Substitutions in a minibinder for a cyclophilin TM1367-like protein

The target is the cyclophilin TM1367-like domain-containing protein of a Candidatus Bathyarchaeota archaeon.

Target sequence: MIRLASPSRIPIKIFVEDVGESRGELILFLAPKTVNMIVKALPLEGKIVKLEGEIYFLTPIKTGVEKGKDTVEPGTIAYWPQANAICIFYEGMRLYGKVNIIGKILENLEVFREAKNSGIIRVEKG

Starting binder sequence: QEEEETLEDYERKEERLFDAISALLKRRKSELRELRRKQRERGGEPTEEDRAEVRRARERFFREQLNAIEALQ

Modelled complex:
Amino acid sequence: MIRLASPSRIPIKIFVEDVGESRGELILFLAPKTVNMIVKALPLEGKIVKLEGEIYFLTPIKTGVEKGKDTVEPGTIAYWPQANAICIFYEGMRLYGKVNIIGKILENLEVFREAKNSGIIRVEKG
Amino acid sequence: QEEEETLEDYERKEERLFDAISALLKRRKSELRELRRKQRERGGEPTEEDRAEVRRARERFFREQLNAIEALQ
């Protein structure tokens, strides 16, 4: 039996002001509690903190480590419990702490490499 | 009026936190650039000791970032 797209994969649109759009998906089974809380809170908006190989923005979402990982690949979307933040990695890396991997970027990952610190990011369903 | 004041208070707190993190990032970028410049002045290939210095600086930065987040939340 071939499985088609599952309701556990929630499509999202990501807008980086003055740069462009990206598309991704949140994947429920990676971190069910975390993903549910994030989906329930969409749309989310924040200011980009720009680091090497990643960006993050702070959120009002508060939840703990859930299936925590300390290694990520390019295109990973994750929640960072210590900062209550959503992270997007455009390069792979080993982390100093644990993150809840919650999804992946499907299109136009380079938007996040081009993003600037203090830029506005918005995430919504769709 | 209360919802407007609450939203304004939230935005000011988030702005202060962001400003603190941004200032920390600028200082640490300067420090890393200087560290790498000094390592290059020695010539040759980067040593394991050079790489360890950079790793320790990045780990210290990570901890300072978390401390700032915790202090302002």

All structures and binding outcomes here are computed, and none is an experimental measurement.

1. Q: Is predicted binding enhanced by changing the binder's Phe62 to Gln? A: No, it is diminished relative to the parent, meaning the best design so far, which here is the starting binder. Phe62, in the binder's second helix, rests against the target's Trp80 and Tyr96. With Gln the complex cannot be modelled reliably, so its contacts are unknown. A polar amide is probably a poor replacement for a broad ring beside these aromatic residues.

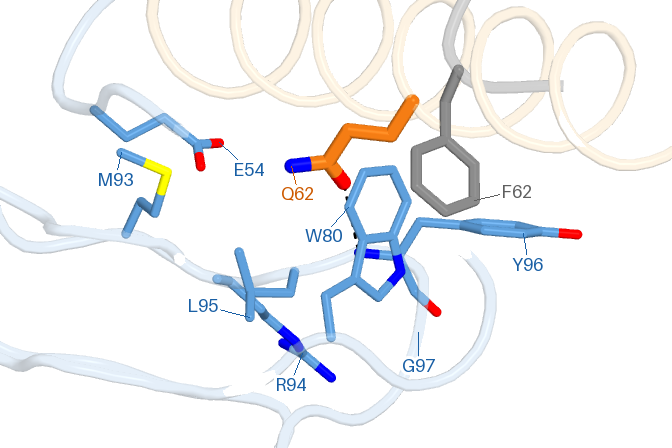
Phe62 to Gln near target Trp80 and Tyr96, with the old side chain gray, the new one orange and target residues blue. Here and below, any dashes link polar atoms that lie close in one sampled model; a bond that most other predictions lack is treated as absent in the text.

2. Q: Is the variant with Phe18 to His and Lys26 to Glu expected to keep, gain or lose binding? A: It is likely to gain binding. Both positions lie in the first helix. Phe18 packs against target Lys47, Val49 and Ser118, whereas His gives up Val49 and adds a hydrogen bond to the backbone of target Ile48. Position 26 has no consistent contact either way. The new bond is a plausible cause, though this variant alone cannot separate the substitutions. Both enter the parent.

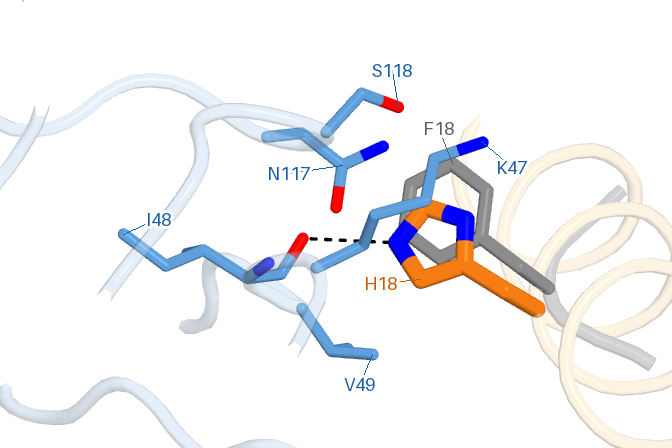
Phe18 to His, with target Lys47, Ile48, Val49 and Ser118.

3. Q: What is the predicted binding verdict on Leu66 to Ala? A: Unfavorable, with weaker binding expected. From the second helix, Leu66 reaches target Trp80 and Gln82, while Ala only grazes Gln82. The binder's Ile69 picks up contact with Trp80, but this apparently does not make up for the shorter side chain. The parent keeps Leu66.

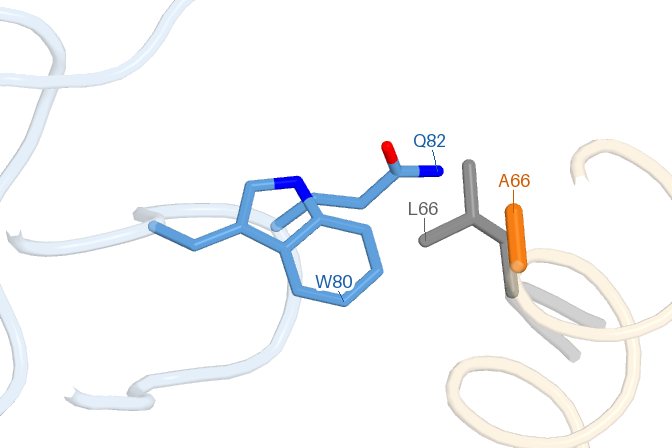
Leu66 to Ala, with target Trp80 and Gln82.

4. Q: Is Phe62 to Ala, together with Gln73 to Asn, a neutral change for predicted binding? A: No, it is detrimental. Ala62 loses the ring's contacts with target Trp80 and Tyr96, although the binder's Ile69 again meets Trp80. At the binder's tip, Gln73 only brushes target Ala83 and Asn84, and Asn brushes just the latter. The missing ring is the likelier cause, given variant 1, but it is not isolated here. Neither substitution is kept.

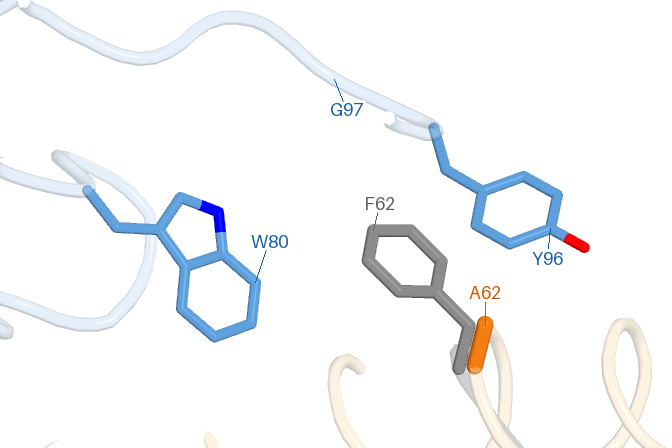
Phe62 to Ala, with target Trp80 and Tyr96.

5. Q: Does Leu66 to Gln reduce the binder's predicted affinity? A: No, it leaves it about as it is. Gln66 leaves target Trp80 but packs against target Gln82 and hydrogen-bonds to it. Elsewhere, the binder's Glu5 gains a salt bridge to target Lys62 and Ile69 reaches Trp80, while Phe62 loses Trp80 and Glu59 loses target Tyr96. These shifts may cancel out. Taken with the Ala result, this suggests that position 66 needs reach more than a purely nonpolar surface. Leu stays.

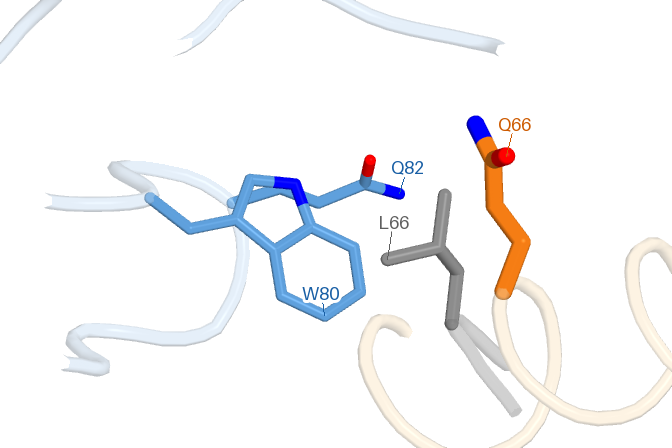
Leu66 to Gln, with target Trp80 and Gln82.

6. Q: If Glu15 to Arg were adopted, would it be worth keeping for binding? A: Not especially, as predicted binding barely changes. Glu15, in the first helix, is at the limit of contact with target Lys47, and Arg finds no regular partner. Reversing a charge near a lysine could be costly, but this pairing seems too loose to matter. The parent is unchanged.

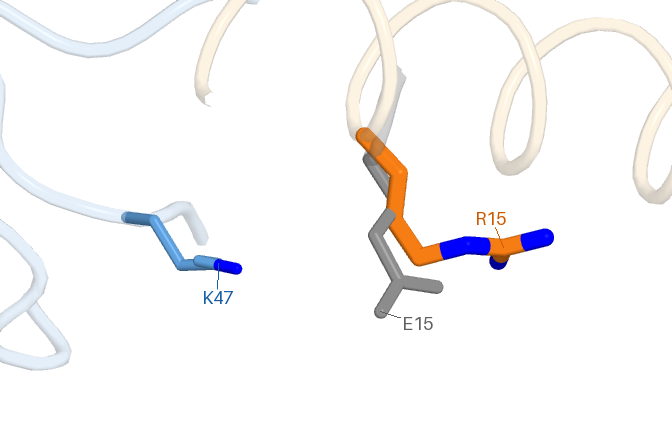
Glu15 to Arg, with target Lys47.

7. Q: Is predicted binding enhanced by the Gln65 to Ile variant? A: No, it is diminished. Gln65, in the second helix, lies against Tyr56 on a target strand and hydrogen-bonds to it. Ile has no polar side-chain atoms for that bond and settles against target Leu51 instead. In this parent, the new nonpolar contact appears to be worth less than the hold on Tyr56, and Gln65 is retained.

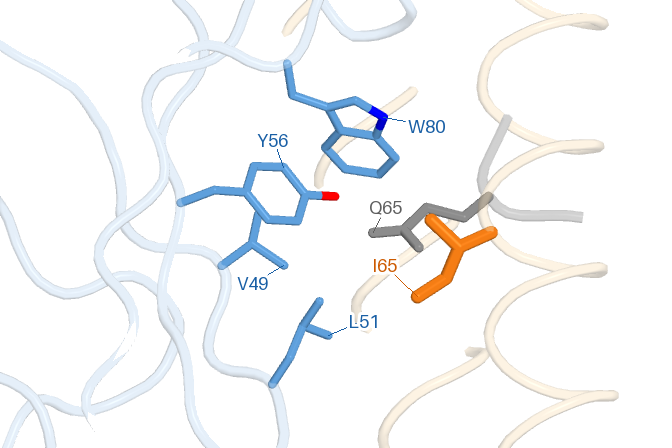
Gln65 to Ile, with target Leu51, Tyr56 and Trp80.

8. Q: Should Ala68 to Ile be expected to keep, gain or lose binding? A: It is likely to gain binding. Neither side chain at this second-helix position makes lasting contact with the target. The neighboring Ile69 gains packing against target Trp80, but that also happens in variants that do not improve, so the contacts leave the gain unexplained. An indirect effect on how the helix sits is possible. Ile68 joins the parent.

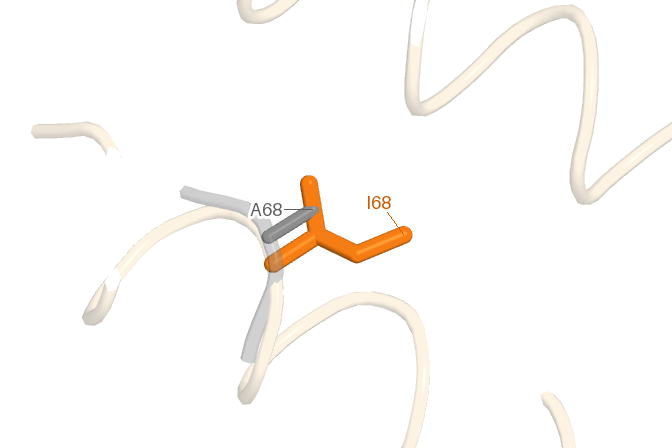
Ala68 to Ile, with no target residue close enough to be drawn.

9. Q: What is the predicted binding verdict on Gln65 to Arg? A: Strongly unfavorable, with much weaker binding expected. The parent's Gln65 packs against and hydrogen-bonds to target Tyr56, whereas the Arg variant yields no trustworthy arrangement of the complex. The longer, charged side chain may be hard to accommodate with the surrounding binder residues as they stand. It is not adopted here.

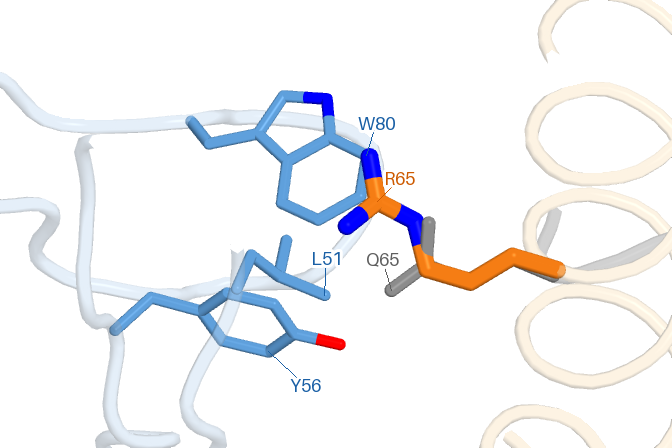
Gln65 to Arg, with target Leu51, Tyr56 and Trp80.

10. Q: Is Ile21 to Leu neutral as far as predicted binding goes? A: No, it is beneficial. In the first helix, Ile21 packs against target Val49, while Leu contacts target Tyr56 instead. The binder's Gln65 also gains contact with target Trp80. Leu is the same size as Ile but branches farther from the backbone, which may give it a better fit against the tyrosine ring. Leu21 is carried forward.

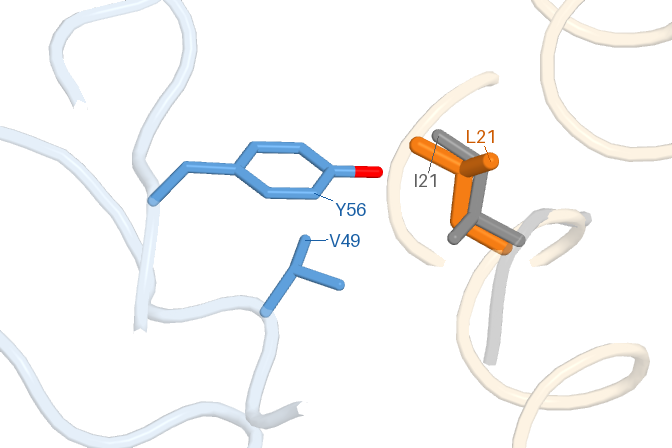
Ile21 to Leu, with target Val49 and Tyr56.

11. Q: Does Gln65 to Arg reduce predicted affinity now that the parent carries Leu21? A: Yes, it reduces it greatly. Arg65 keeps contact with target Trp80 but loses both the packing and the hydrogen bond with target Tyr56. The binder's Phe62 and Leu66 also come away from Trp80, which suggests that Arg disturbs its neighbors in this setting. New hydrogen bonds from the binder's Gln73 to target Asn84 and the backbone of target Gln82 apparently cannot compensate. The parent stands.

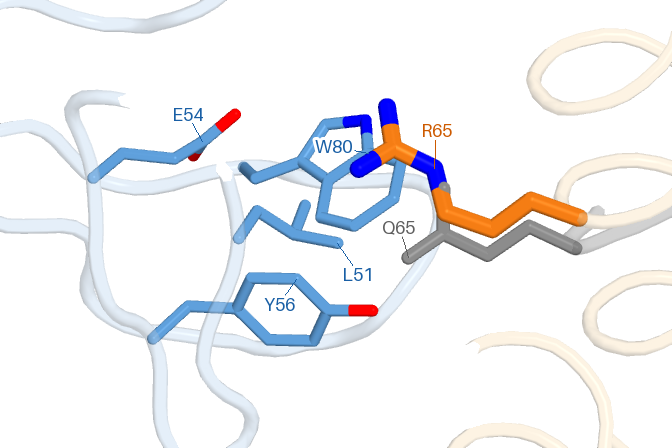
Gln65 to Arg, with target Leu51, Glu54, Tyr56 and Trp80.

12. Q: If Ile69 to Val were adopted, would it be worth keeping for binding? A: No, predicted binding declines with it. Near the end of the second helix, Ile69 spans target Trp80 and Ala83. Val, one carbon smaller, reaches only Ala83. That extra carbon probably supplies useful nonpolar contact with the tryptophan, and Ile69 remains.

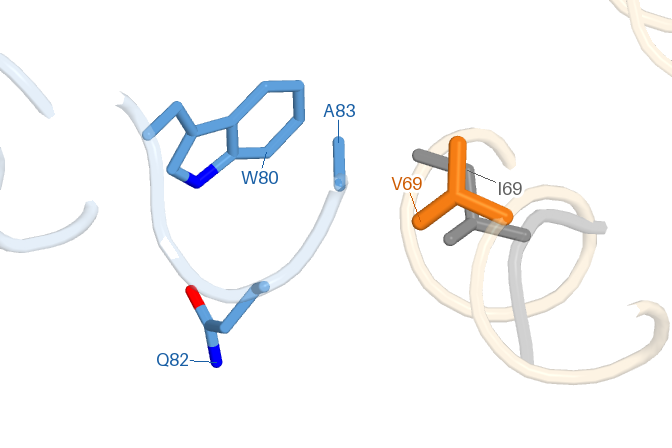
Ile69 to Val, with target Trp80, Gln82 and Ala83.

13. Q: Is predicted binding enhanced by combining Arg28 to Glu, Arg36 to Tyr and Gln65 to Arg? A: No, it is sharply diminished. In the first helix, Arg28 forms a salt bridge with Glu52 on a target loop, and Arg36 skims the same residue. Neither replacement holds on to the target. Arg65 trades target Tyr56 and Trp80 for Leu51. Since Arg65 alone causes a large drop in this parent, the cost of the other substitutions cannot be judged. All are discarded.

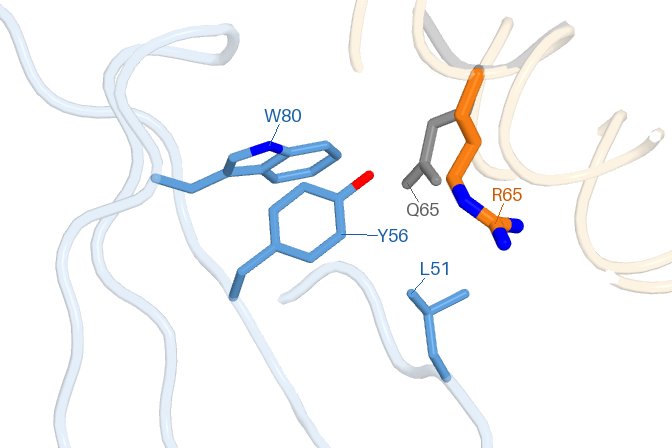
Gln65 to Arg, with target Leu51, Tyr56 and Trp80.

14. Q: Is the Glu14 to Ala variant expected to keep, gain or lose binding? A: It is likely to keep it. Glu14, in the first helix, leans on target Leu58, which Ala scarcely reaches. The salt bridge between the binder's Arg28 and target Glu52 also disappears. Neither interaction seems essential, but with no gain the parent keeps Glu14.

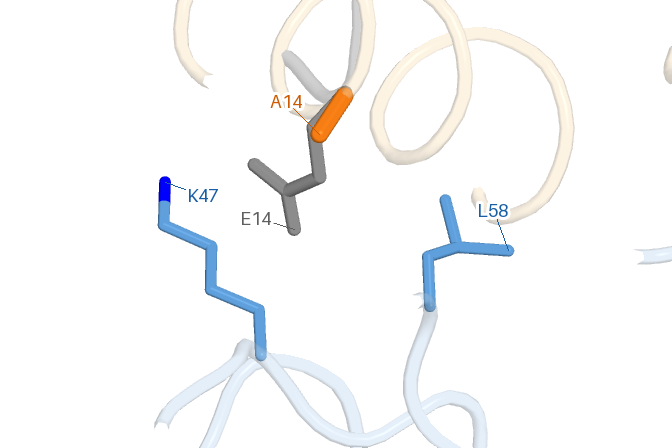
Glu14 to Ala, with target Lys47 and Leu58.

15. Q: What is the predicted binding verdict on returning His18 to Phe? A: Unfavorable, with weaker binding expected. Both rings pack against target Lys47 and Ser118. Phe recovers target Val49 but cannot make the hydrogen bond to the backbone of target Ile48. This reversal isolates position 18 and supports a role for His in the gain of variant 2, probably because its ring can both pack and bond to a strand's backbone. His18 stays.

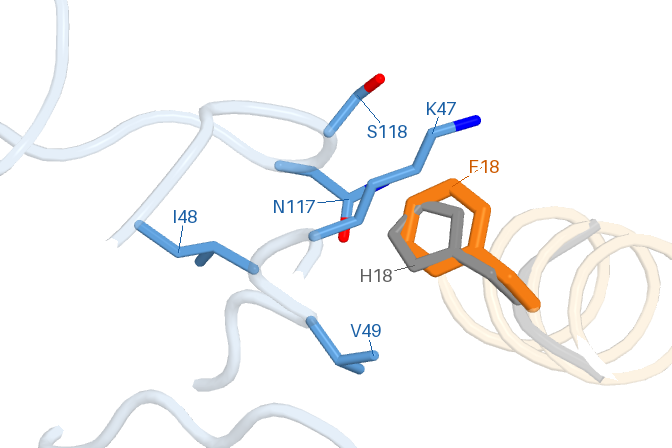
His18 to Phe, with target Lys47, Ile48, Val49 and Ser118.

16. Q: Is Leu21 to Gln a neutral change for predicted binding? A: No, it is highly detrimental. Leu21 sits against target Tyr56, and with Gln the binder has no dependable modelled position. Both Ile and Leu find nonpolar partners here, so the likely problem is placing an amide against a largely hydrophobic surface. The parent retains Leu21.

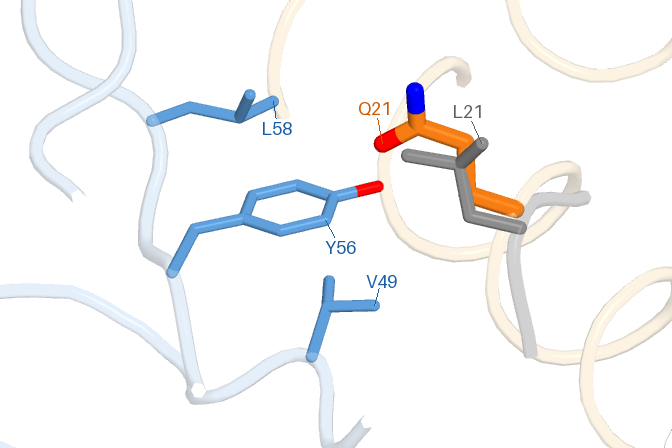
Leu21 to Gln, with target Val49, Tyr56 and Leu58.

17. Q: Does Ser22 to Ala, paired with Ile69 to Val, reduce predicted affinity? A: Yes, by a large margin. In the parent, Ser22 in the first helix hydrogen-bonds to Asn117 on a target loop, and Ile69 packs against target Trp80 and Ala83. The variant's model is too uncertain to show contacts. Val69 alone causes a smaller decline, so trimming both helices together may compound the loss, but Ala22 is not tested by itself. The pair is dropped.

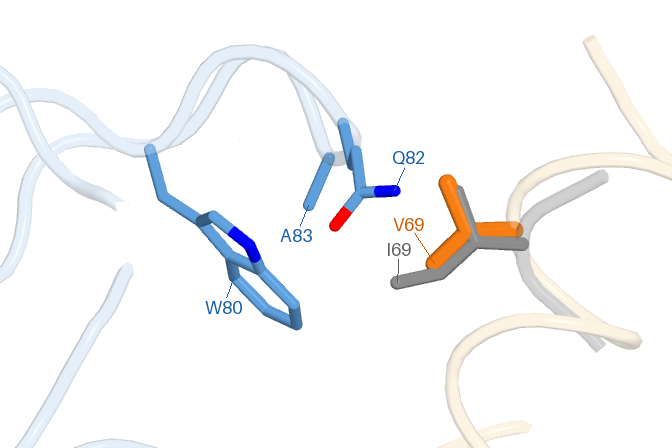
Ile69 to Val, with target Trp80, Gln82 and Ala83.

18. Q: If Ser22 to Asp were adopted, would it be worth keeping for binding? A: No, predicted binding declines steeply. Asp22 preserves a hydrogen bond to target Asn117 and adds one to target Ser118, and the binder's Gln73 bonds to target Asn84. However, the binder's Tyr10 loses its packing against target Thr59 and its hydrogen bonds to the backbone of target Leu58 and Thr59. The contacts do not clearly explain so large a fall, though the cost of partly burying a charge may outweigh the new bonds. Asp is not kept.

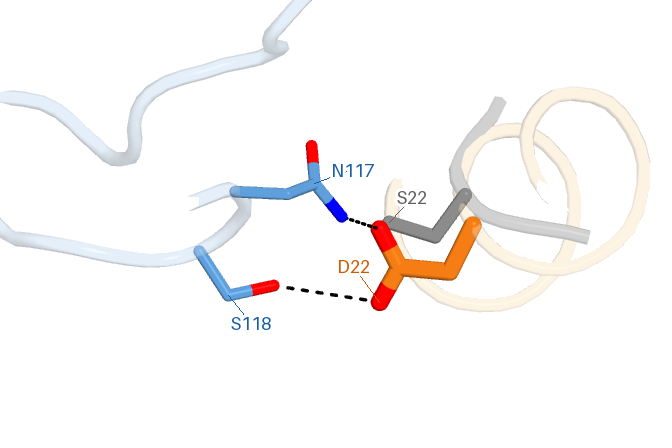
Ser22 to Asp, with target Asn117 and Ser118.

19. Q: Is predicted binding enhanced by combining Ser22 to Ala, Leu25 to Ala and Gln65 to Arg? A: Yes, it is enhanced. Ala22 hydrogen-bonds to target Asn117 through its backbone, and the binder's Glu26 now bonds to Asn117 too. In the first helix, Leu25 packs against target Lys50 and Asn117, whereas Ala25 only lightly touches these and target Val49 and Leu51. Arg65 leaves target Tyr56 but keeps Trp80. The binder's Tyr10 loses the same contacts as in variant 18, so that loss need not be decisive. Ala22 and Arg65 both appear in earlier variants that fare badly. Perhaps the smaller side chains let the binder settle in a way that accommodates Arg, but no single substitution can take the credit. All three are kept.

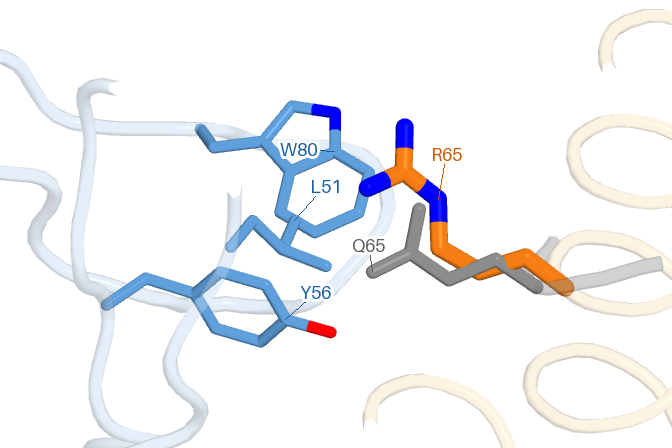
Gln65 to Arg, with target Leu51, Tyr56 and Trp80.

Variant 19 is the best design overall, with a confidently modelled interface and far better predicted binding than the starting binder. It carries Phe18 to His, Ile21 to Leu, Ser22 to Ala, Leu25 to Ala, Lys26 to Glu, Gln65 to Arg and Ala68 to Ile.

Final binder sequence: QEEEETLEDYERKEERLHDALAALAERRKSELRELRRKQRERGGEPTEEDRAEVRRARERFFRERLNIIEALQ

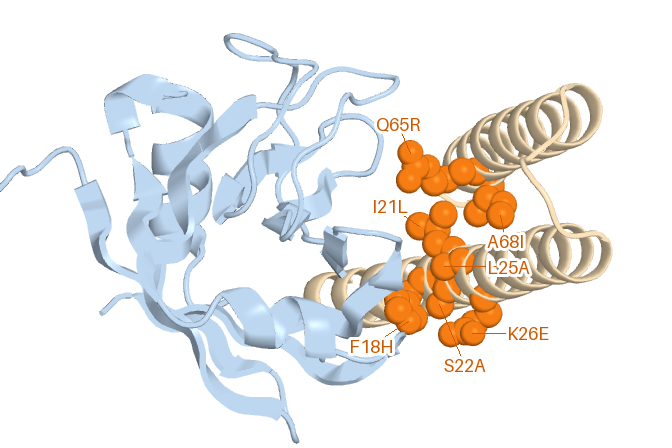
The whole final complex, with the target pale blue, the binder pale orange and side chains that differ from the start shown as orange spheres.

On the binder's first helix, the predictions favor His at 18, which in the final design hydrogen-bonds to target Ser118 and the backbone of target Lys47, and a nonpolar Leu at 21 against target Tyr56. Around them, Leu17 covers target Leu58, Asp19 forms a salt bridge with Lys47, and Ala22 and Glu26 engage target Asn117. Positions 14 and 15 tolerate the changes tried.

On the second helix, they favor substantial side chains: Phe62 against target Tyr96, Leu or Gln at 66 against target Gln82, and Ile69 across target Trp80, Gln82 and Ala83. Phe61 covers target Leu51, and Ile is preferred to Ala at 68 despite making no steady contact. Position 65 depends on its setting, with Gln preferred while Ser22 and Leu25 are present and Arg favored only alongside Ala22 and Ala25.

The predictions argue against Gln at 21 or 62, Asp at 22, Ile at 65 and shortening the side chains at 66 or 69. Above all, they favor nonpolar side chains that fit the target's aromatic surface, with hydrogen bonds that leave this fit intact.